# Substitutions in a minibinder against Golgi SNAP receptor complex member 1

The starting design is a helical minibinder of 83 residues that lies against helices of its target, Golgi SNAP receptor complex member 1 from Malvoideae.

Target sequence: MTDPNLDLQESGWEELRREARKIEGDLDVKLSSYAKLGARFTQGAYLDTGSPTVGSSRSWKSMEMEIQSLLEKLLDINDAMSRCAASAASTTSVTQKLARHRDILHEFTQVYLLSTL

Starting design: SREAAERVERYFKRIREILSKKISEGNLRYFELSADFLLEAFKQGNPNFKQLVRFVKKNFMQYDPKNKELKELFEKIIEEGDQ

The predicted pose of the binder on its target:
Amino acid sequence: MTDPNLDLQESGWEELRREARKIEGDLDVKLSSYAKLGARFTQGAYLDTGSPTVGSSRSWKSMEMEIQSLLEKLLDINDAMSRCAASAASTTSVTQKLARHRDILHEFTQVYLLSTL
Amino acid sequence: SREAAERVERYFKRIREILSKKISEGNLRYFELSADFLLEAFKQGNPNFKQLVRFVKKNFMQYDPKNKELKELFEKIIEEGDQ
């Protein structure tokens, strides 16, 4: 009884993917908020005094650090998913899912790098 | 310094050459974009330069984790950030 999909479930593959999707969602929200706060700080001389703001420079820096932490976690989870799939004789479907998660990691990395310049 | 930025650029170009043998063209493009941003961050004296290079290193070393030359090139770039 050596079902490769059952072996993947027993190795925690679905849990890792669920965690990756959660972090990807968190990153999407945080990077949006980070970009908004960055834009407001670069427009600080602009006469917009009525906006409620989470955004002091300290809050923006705290969000930057949180985004970096989430990216590190996502990278570690992608690495764990790769190891899990390698040990369980991965299928084409698993390989395609890994590639998609890797692409998402790269895309968020590019958005983050651009927003720090 | 201009000479330091030229060294950083050469290190990134060599890394690209190494990675081109290991990763897809799409993933290589992600590296190239990252390298362009990091070189600009270096030239501007961005205080997060070293931290950002370490993240990019961790990301792309996963494709060839035992490659000593690749590791050393990233480390040289990080060391330029100490200057």
């Amino acid at each position: 009884m050596t079902d490769p999909n059952l072996d993947l479930q027993e190795s925690g593959w679905e849990e890792l993917r669920r965690e990756a999707r959660k972090i990807e969602g968190d990153l999407d929200v945080k990077l949006s908020s980070y970009a908004k706060l960055g834009a407001r700080f670069t427009q600080g001389a602009y006469l917009d005094t009525g906006s409620p703001t989470v955004g002091s420079s300290r809050s923006w820096k705290s969000m930057e650090m949180e985004i970096q932490s989430l990216l590190e976690k996502l990278l570690d989870i992608n690495d764990a998913m790769s190891r899990c799939a390698a040990s369980a004789a991965s299928t084409t479907s698993v390989t395609q899912k890994l590639a998609r998660h890797r692409d998402i990691l790269h895309e968020f990395t590019q958005v983050y790098l651009l927003s720090t310049l | 310094s201009r000479e330091a930025a030229e060294r950083v650029e050469r290190y990134f170009k060599r890394i690209r050459e190494i990675l081109s043998k290991k990763i897809s063209e799409g993933n290589l493009r992600y590296f190239e974009l990252s390298a362009d941003f990091l070189l600009e961050a270096f030239k501007q004296g961005n205080p997060n330069f070293k931290q950002l290079v370490r993240f990019v290193k961790k990301n792309f070393m996963q494709y060839d984790p035992k490659n000593k030359e690749l590791k050393e090139l990233f480390e040289k770039i990080i060391e330029e950030g100490d200057q």

Binder helix 2 rests Tyr30 and Phe37 on the target stretch from His106 to Leu117. Binder helix 3 meets both that region and the target stretch from Glu64 to Asp79. All structures and binding outcomes here come from prediction rather than measurement.

## F37I

Q: Is predicted binding worse or better with F37I?

A: Far better, and this mutant becomes the incumbent. Like the phenylalanine, Ile37 sits against target Leu113, Leu114 and Leu117, so a compact, branched side chain probably fits these leucines better. Binder Asn59 also gains a hydrogen bond to target Arg102.

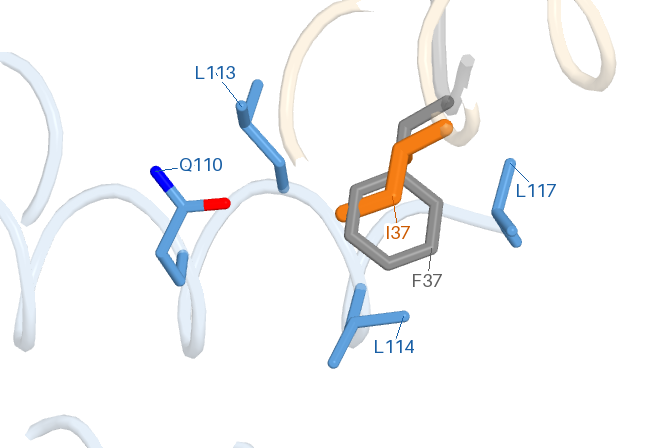
F37I, with the old side chain gray, the new one orange, and target Gln110, Leu113, Leu114 and Leu117 blue. The close-ups each come from a single predicted structure, whose polar contacts are dashed; only those that persist from model to model count as bonds in the text.

## Y30R

Q: What is the verdict on Y30R: tighter, looser or the same?

A: Predicted to be far looser. Binder Tyr30 lies against target His106, Glu107 and Gln110 and hydrogen-bonds to Glu107. The mutant cannot be placed reliably, perhaps because flexible arginine cannot replace the ring's packing.

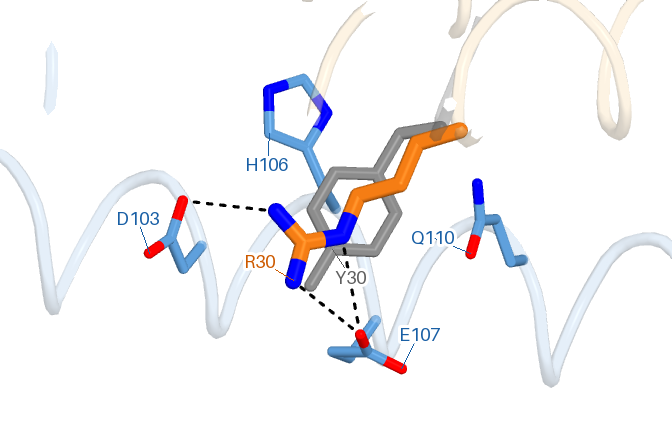
Y30R beside target Asp103, His106, Glu107 and Gln110.

## Y30Q and L33K

Q: What is the binding consequence of Y30Q with L33K?

A: Reduced predicted binding. Gln30 keeps target His106 and the backbone hydrogen bond to Gln110 but loses Glu107. Lys33 leans on Gln110, which leucine only grazes, while binder Ser34 loses its hydrogen bond there. The missing ring may be responsible, though neither substitution is isolated.

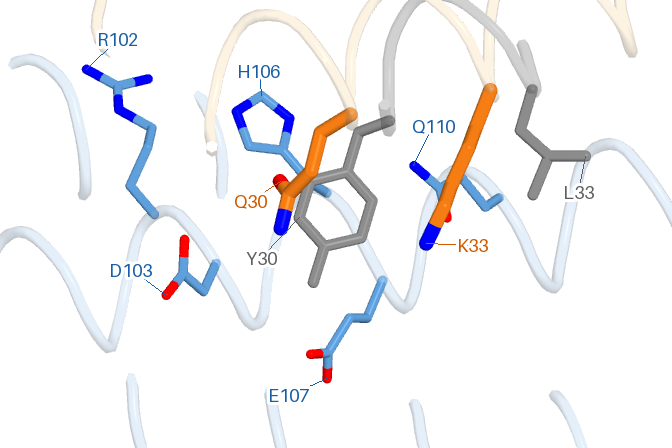
Y30Q and L33K near target His106, Glu107 and Gln110.

## F55R

Q: Is modelled binding worse or better with F55R?

A: Far worse. Binder Phe55, in helix 3, nestles among target Leu71, Glu72, Leu75 and Thr109. The mutant yields no dependable complex, plausibly because it puts a charge into a largely nonpolar site.

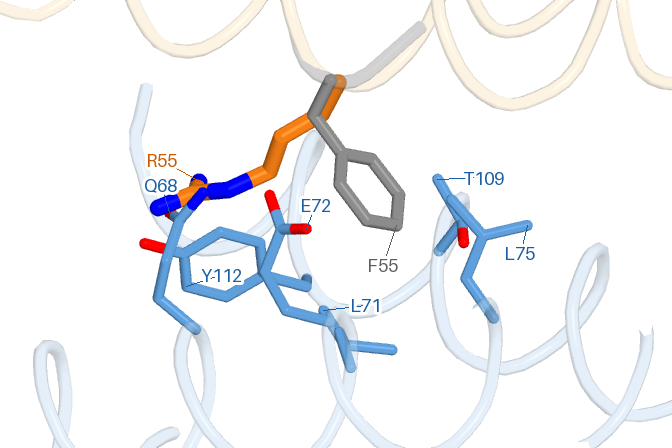
F55R laid onto the incumbent's pose, near target Leu71, Glu72, Leu75 and Thr109.

## L52F

Q: Does L52F give tighter, looser or the same binding?

A: Looser, by prediction. Phe52 keeps leucine's contacts with target Tyr112 and Leu113 and also reaches Thr116. The contacts do not explain the decline, although the ring may be too bulky.

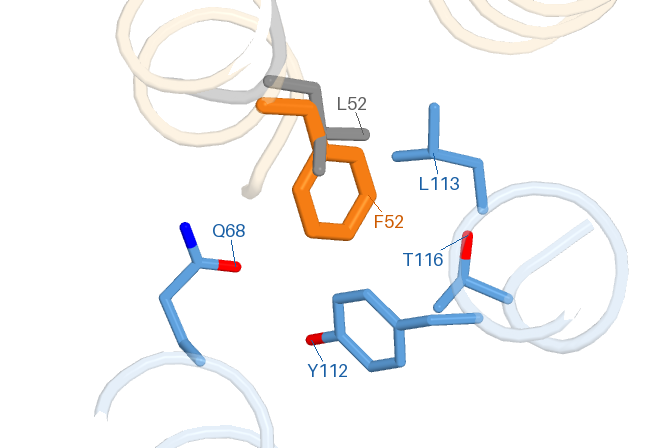
L52F among target Gln68, Tyr112, Leu113 and Thr116.

## I37F and N59P

Q: How do I37F and N59P together affect binding?

A: Predicted binding is greatly reduced, with no convincing placement. Phenylalanine is already the poorer partner for the target's leucines. Proline cannot make binder Asn59's hydrogen bond to target Arg102 and may distort helix 3, so both substitutions could contribute.

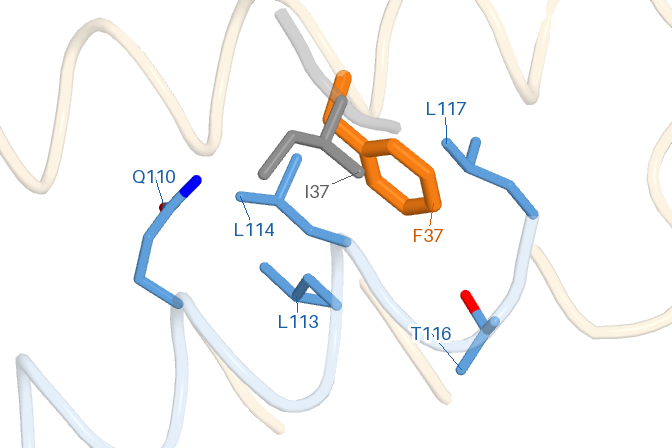
I37F beside target Leu113, Leu114 and Leu117.

## Y30I and F60I

Q: Is binding expected to be worse or better with Y30I and F60I?

A: Far worse. Binder Tyr30 and Phe60 both touch target His106, from different helices. Without them the binder's position is uncertain, suggesting that at least one ring matters.

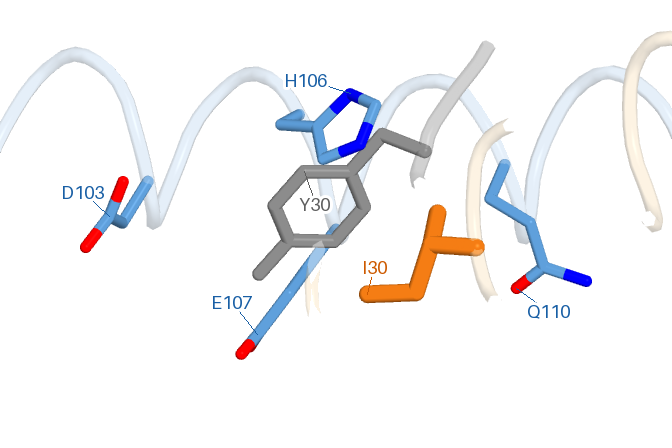
Y30I near target Asp103, His106, Glu107 and Gln110.

## L33K and K58R

Q: What is the verdict on L33K with K58R: tighter, looser or the same?

A: Predicted to be tighter, so both join Ile37 in the incumbent. Lys33 makes fuller contact with target Gln110 than leucine does. Arg58 retains target Leu75 and the salt bridge to Asp76 but lacks lysine's bridge to Glu72. Either substitution could supply the gain.

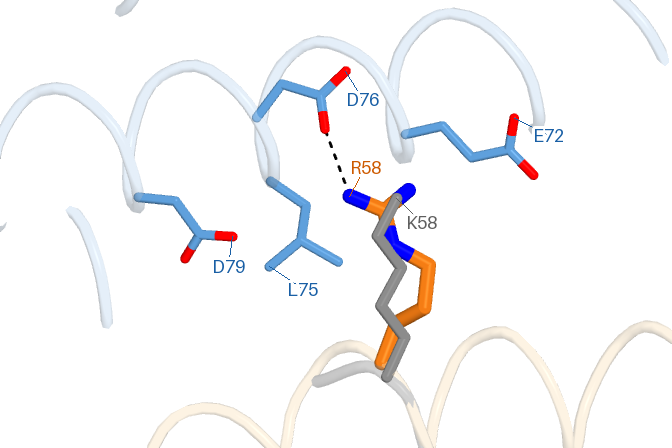
K58R facing target Glu72, Leu75, Asp76 and Asp79.

## K33M

Q: What does K33M do to binding?

A: It reduces predicted binding. Both side chains rest on target Gln110, and binder Asn59 even gains a hydrogen bond to target Thr109, so the contacts offer no clear reason. Lysine's charged tip may suit these polar surroundings better.

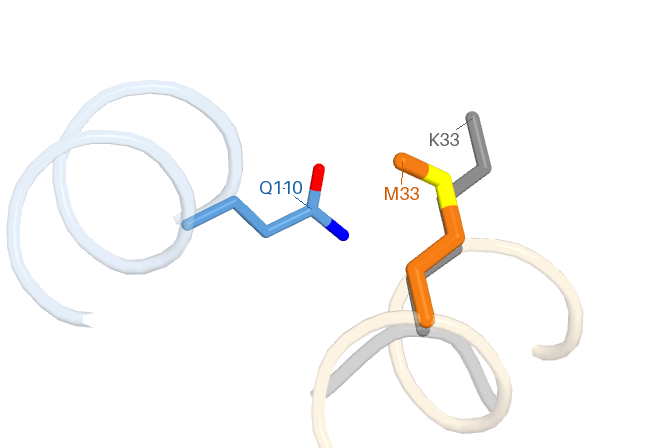
K33M beside target Gln110.

## K33Q and I37F

Q: Is computed binding worse or better with K33Q and I37F?

A: Worse. Gln33 scarcely reaches target Gln110, and binder Asn46 loses its hydrogen bond to the backbone of target Thr116. Phe37 still meets the three target leucines, but its earlier showing against isoleucine makes it a likely contributor.

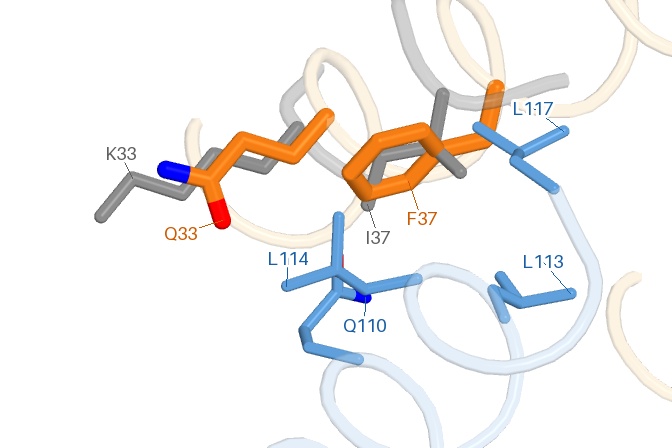
I37F and K33Q with target Gln110, Leu113, Leu114 and Leu117.

## Y30L and I37L

Q: Do Y30L and I37L give tighter, looser or the same binding?

A: Much looser, as modelled. Leu30 keeps only target His106, giving up Asp103, Glu107 and Gln110. Leu37 keeps only target Leu114, and binder Phe55 loses target Glu72. Hydrophobicity without a matching shape seems insufficient.

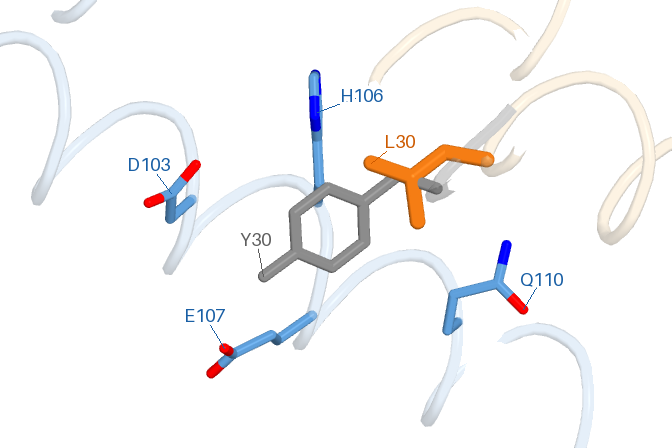
Y30L beside target Asp103, His106, Glu107 and Gln110.

## G26K and L52Q

Q: What is the binding consequence of G26K with L52Q?

A: Enhanced predicted binding, and both enter the incumbent. Where glycine has no lasting contact, Lys26 forms a salt bridge with target Asp103. Gln52 preserves leucine's packing against target Tyr112 and Leu113 while adding a hydrogen bond to Thr116. Both new polar contacts may help, but their shares are unknown.

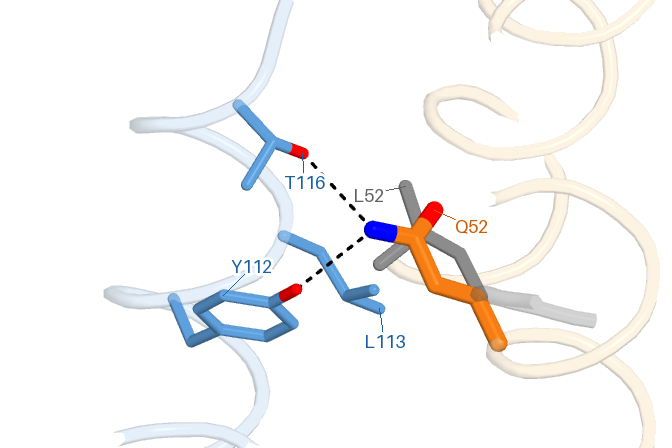
L52Q with target Tyr112, Leu113 and Thr116.

## N59F

Q: Is predicted binding worse or better with N59F?

A: Neither; it is about the same, and the incumbent stays. Binder Asn59's hydrogen bond, now to target His106, gives way to ring packing against target Leu75, Arg102, Leu105 and His106. Binder Gln62 gains a hydrogen bond to target Asp79. Gains and losses may roughly cancel.

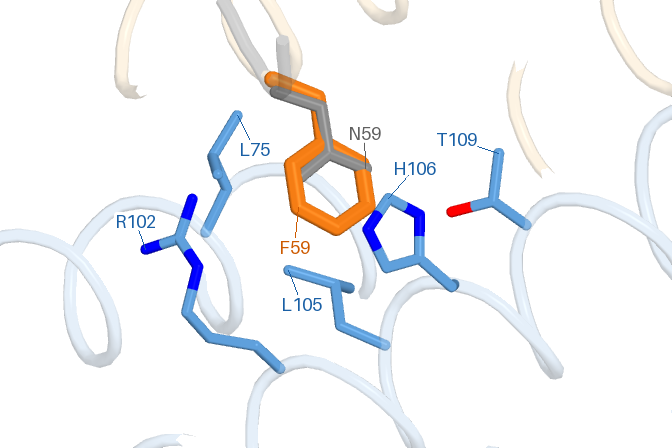
N59F among target Leu75, Arg102, Leu105, His106 and Thr109.

## K33S and Q51R

Q: What is the verdict on K33S with Q51R: tighter, looser or the same?

A: Predicted to be about the same, so neither is kept. Ser33 still touches target Gln110 and adds a hydrogen bond. Arg51 trades a hydrogen bond to target Gln68 for packing there and a salt bridge with Glu72. Binder Asn59 picks up target Leu75 and Arg102. Why these additions bring no clear benefit is unexplained.

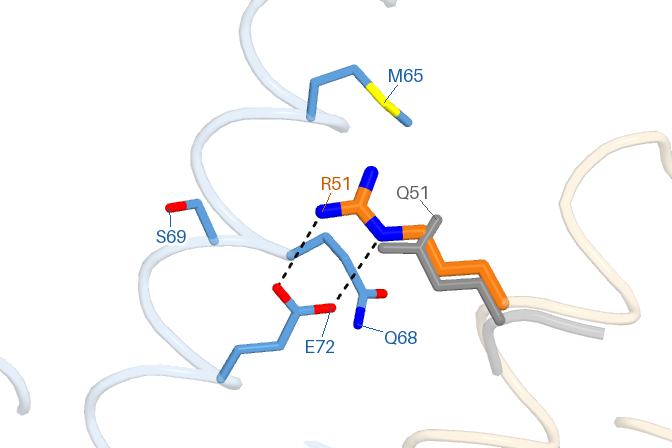
Q51R near target Met65, Gln68, Ser69 and Glu72.

## S34I and Q51N

Q: How do S34I and Q51N together affect binding?

A: Predicted binding is essentially unaltered, and the incumbent stands. Ile34 presses against target Thr109 and Gln110, whereas serine only skims the surface. The shorter Asn51 loses the hydrogen bond to target Gln68, and binder Tyr30 loses its hydrogen bonds and its contact with Gln110, possibly offsetting the new packing.

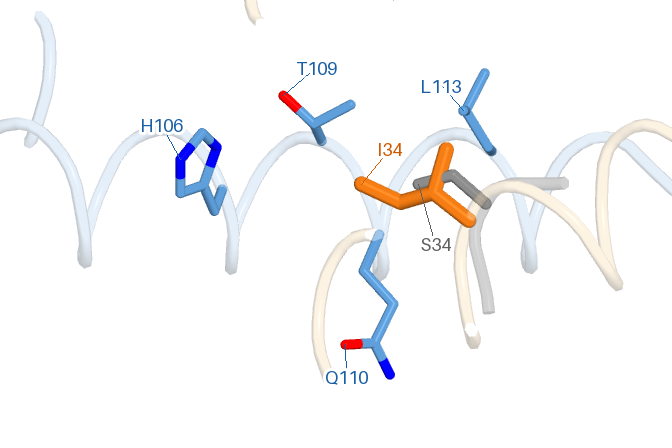
S34I beside target His106, Thr109, Gln110 and Leu113.

## Y30F and N59F

Q: Is modelled binding worse or better with Y30F and N59F?

A: Worse. Phe30 packs like tyrosine but lacks the hydroxyl and the hydrogen bond to target Glu107. Phe59 covers target Leu75, Leu105 and His106, while binder Phe60 and Tyr63 lose His106. Since N59F alone is roughly neutral, the missing hydroxyl is the likelier cause, though the substitutions may interact.

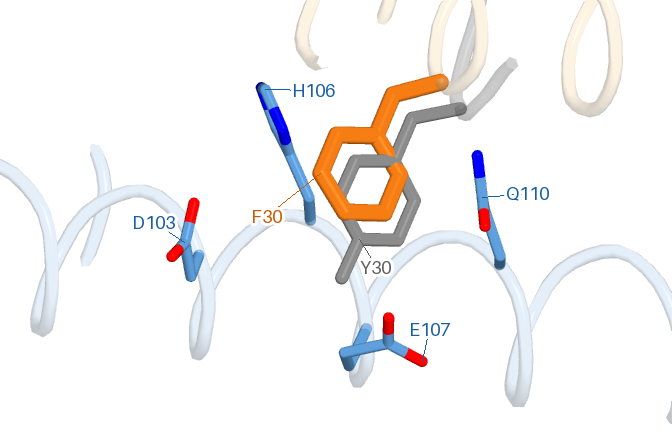
Y30F near target Asp103, His106, Glu107 and Gln110.

## The final design

The best design carries G26K, L33K, F37I, L52Q and K58R. It is predicted to bind far better than the start, with a confidently modelled interface.

Final sequence: SREAAERVERYFKRIREILSKKISEKNLRYFEKSADILLEAFKQGNPNFKQQVRFVKRNFMQYDPKNKELKELFEKIIEEGDQ

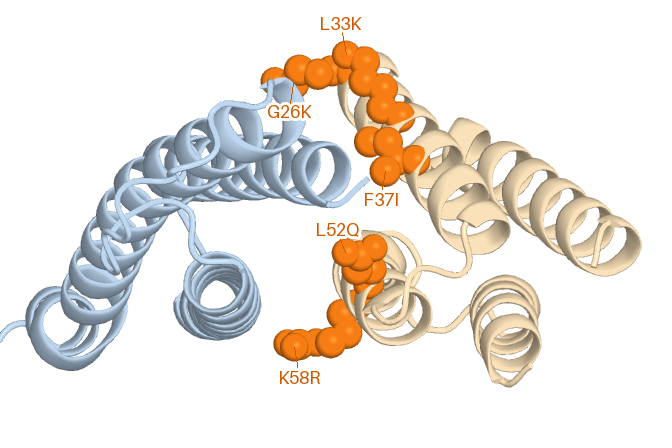
The whole final complex, with the target pale blue, the binder pale orange and side chains that differ from the start as orange spheres.

## What this target wants from a binder

The predictions favor three binder anchors: tyrosine at 30 for packing and hydrogen bonding around target His106, Glu107 and Gln110; isoleucine at 37 for target Leu113, Leu114 and Leu117; and phenylalanine at 55 beside target Leu71 and Leu75.

Around these, they favor polar side chains. Binder Lys33 outperforms methionine against target Gln110. Binder Lys26 and Arg58 meet target aspartates, and binder Gln52 reaches target Thr116, although support for these three comes only from paired substitutions. Binder positions 34, 51 and 59 tolerate some change, but extra contacts there bring no clear predicted gain.

The predictions argue against replacing binder Tyr30, placing phenylalanine at 37 or 52, or putting arginine at 55. Proline at 59 and loss of the ring at 60 are also suspect, though neither is tested alone.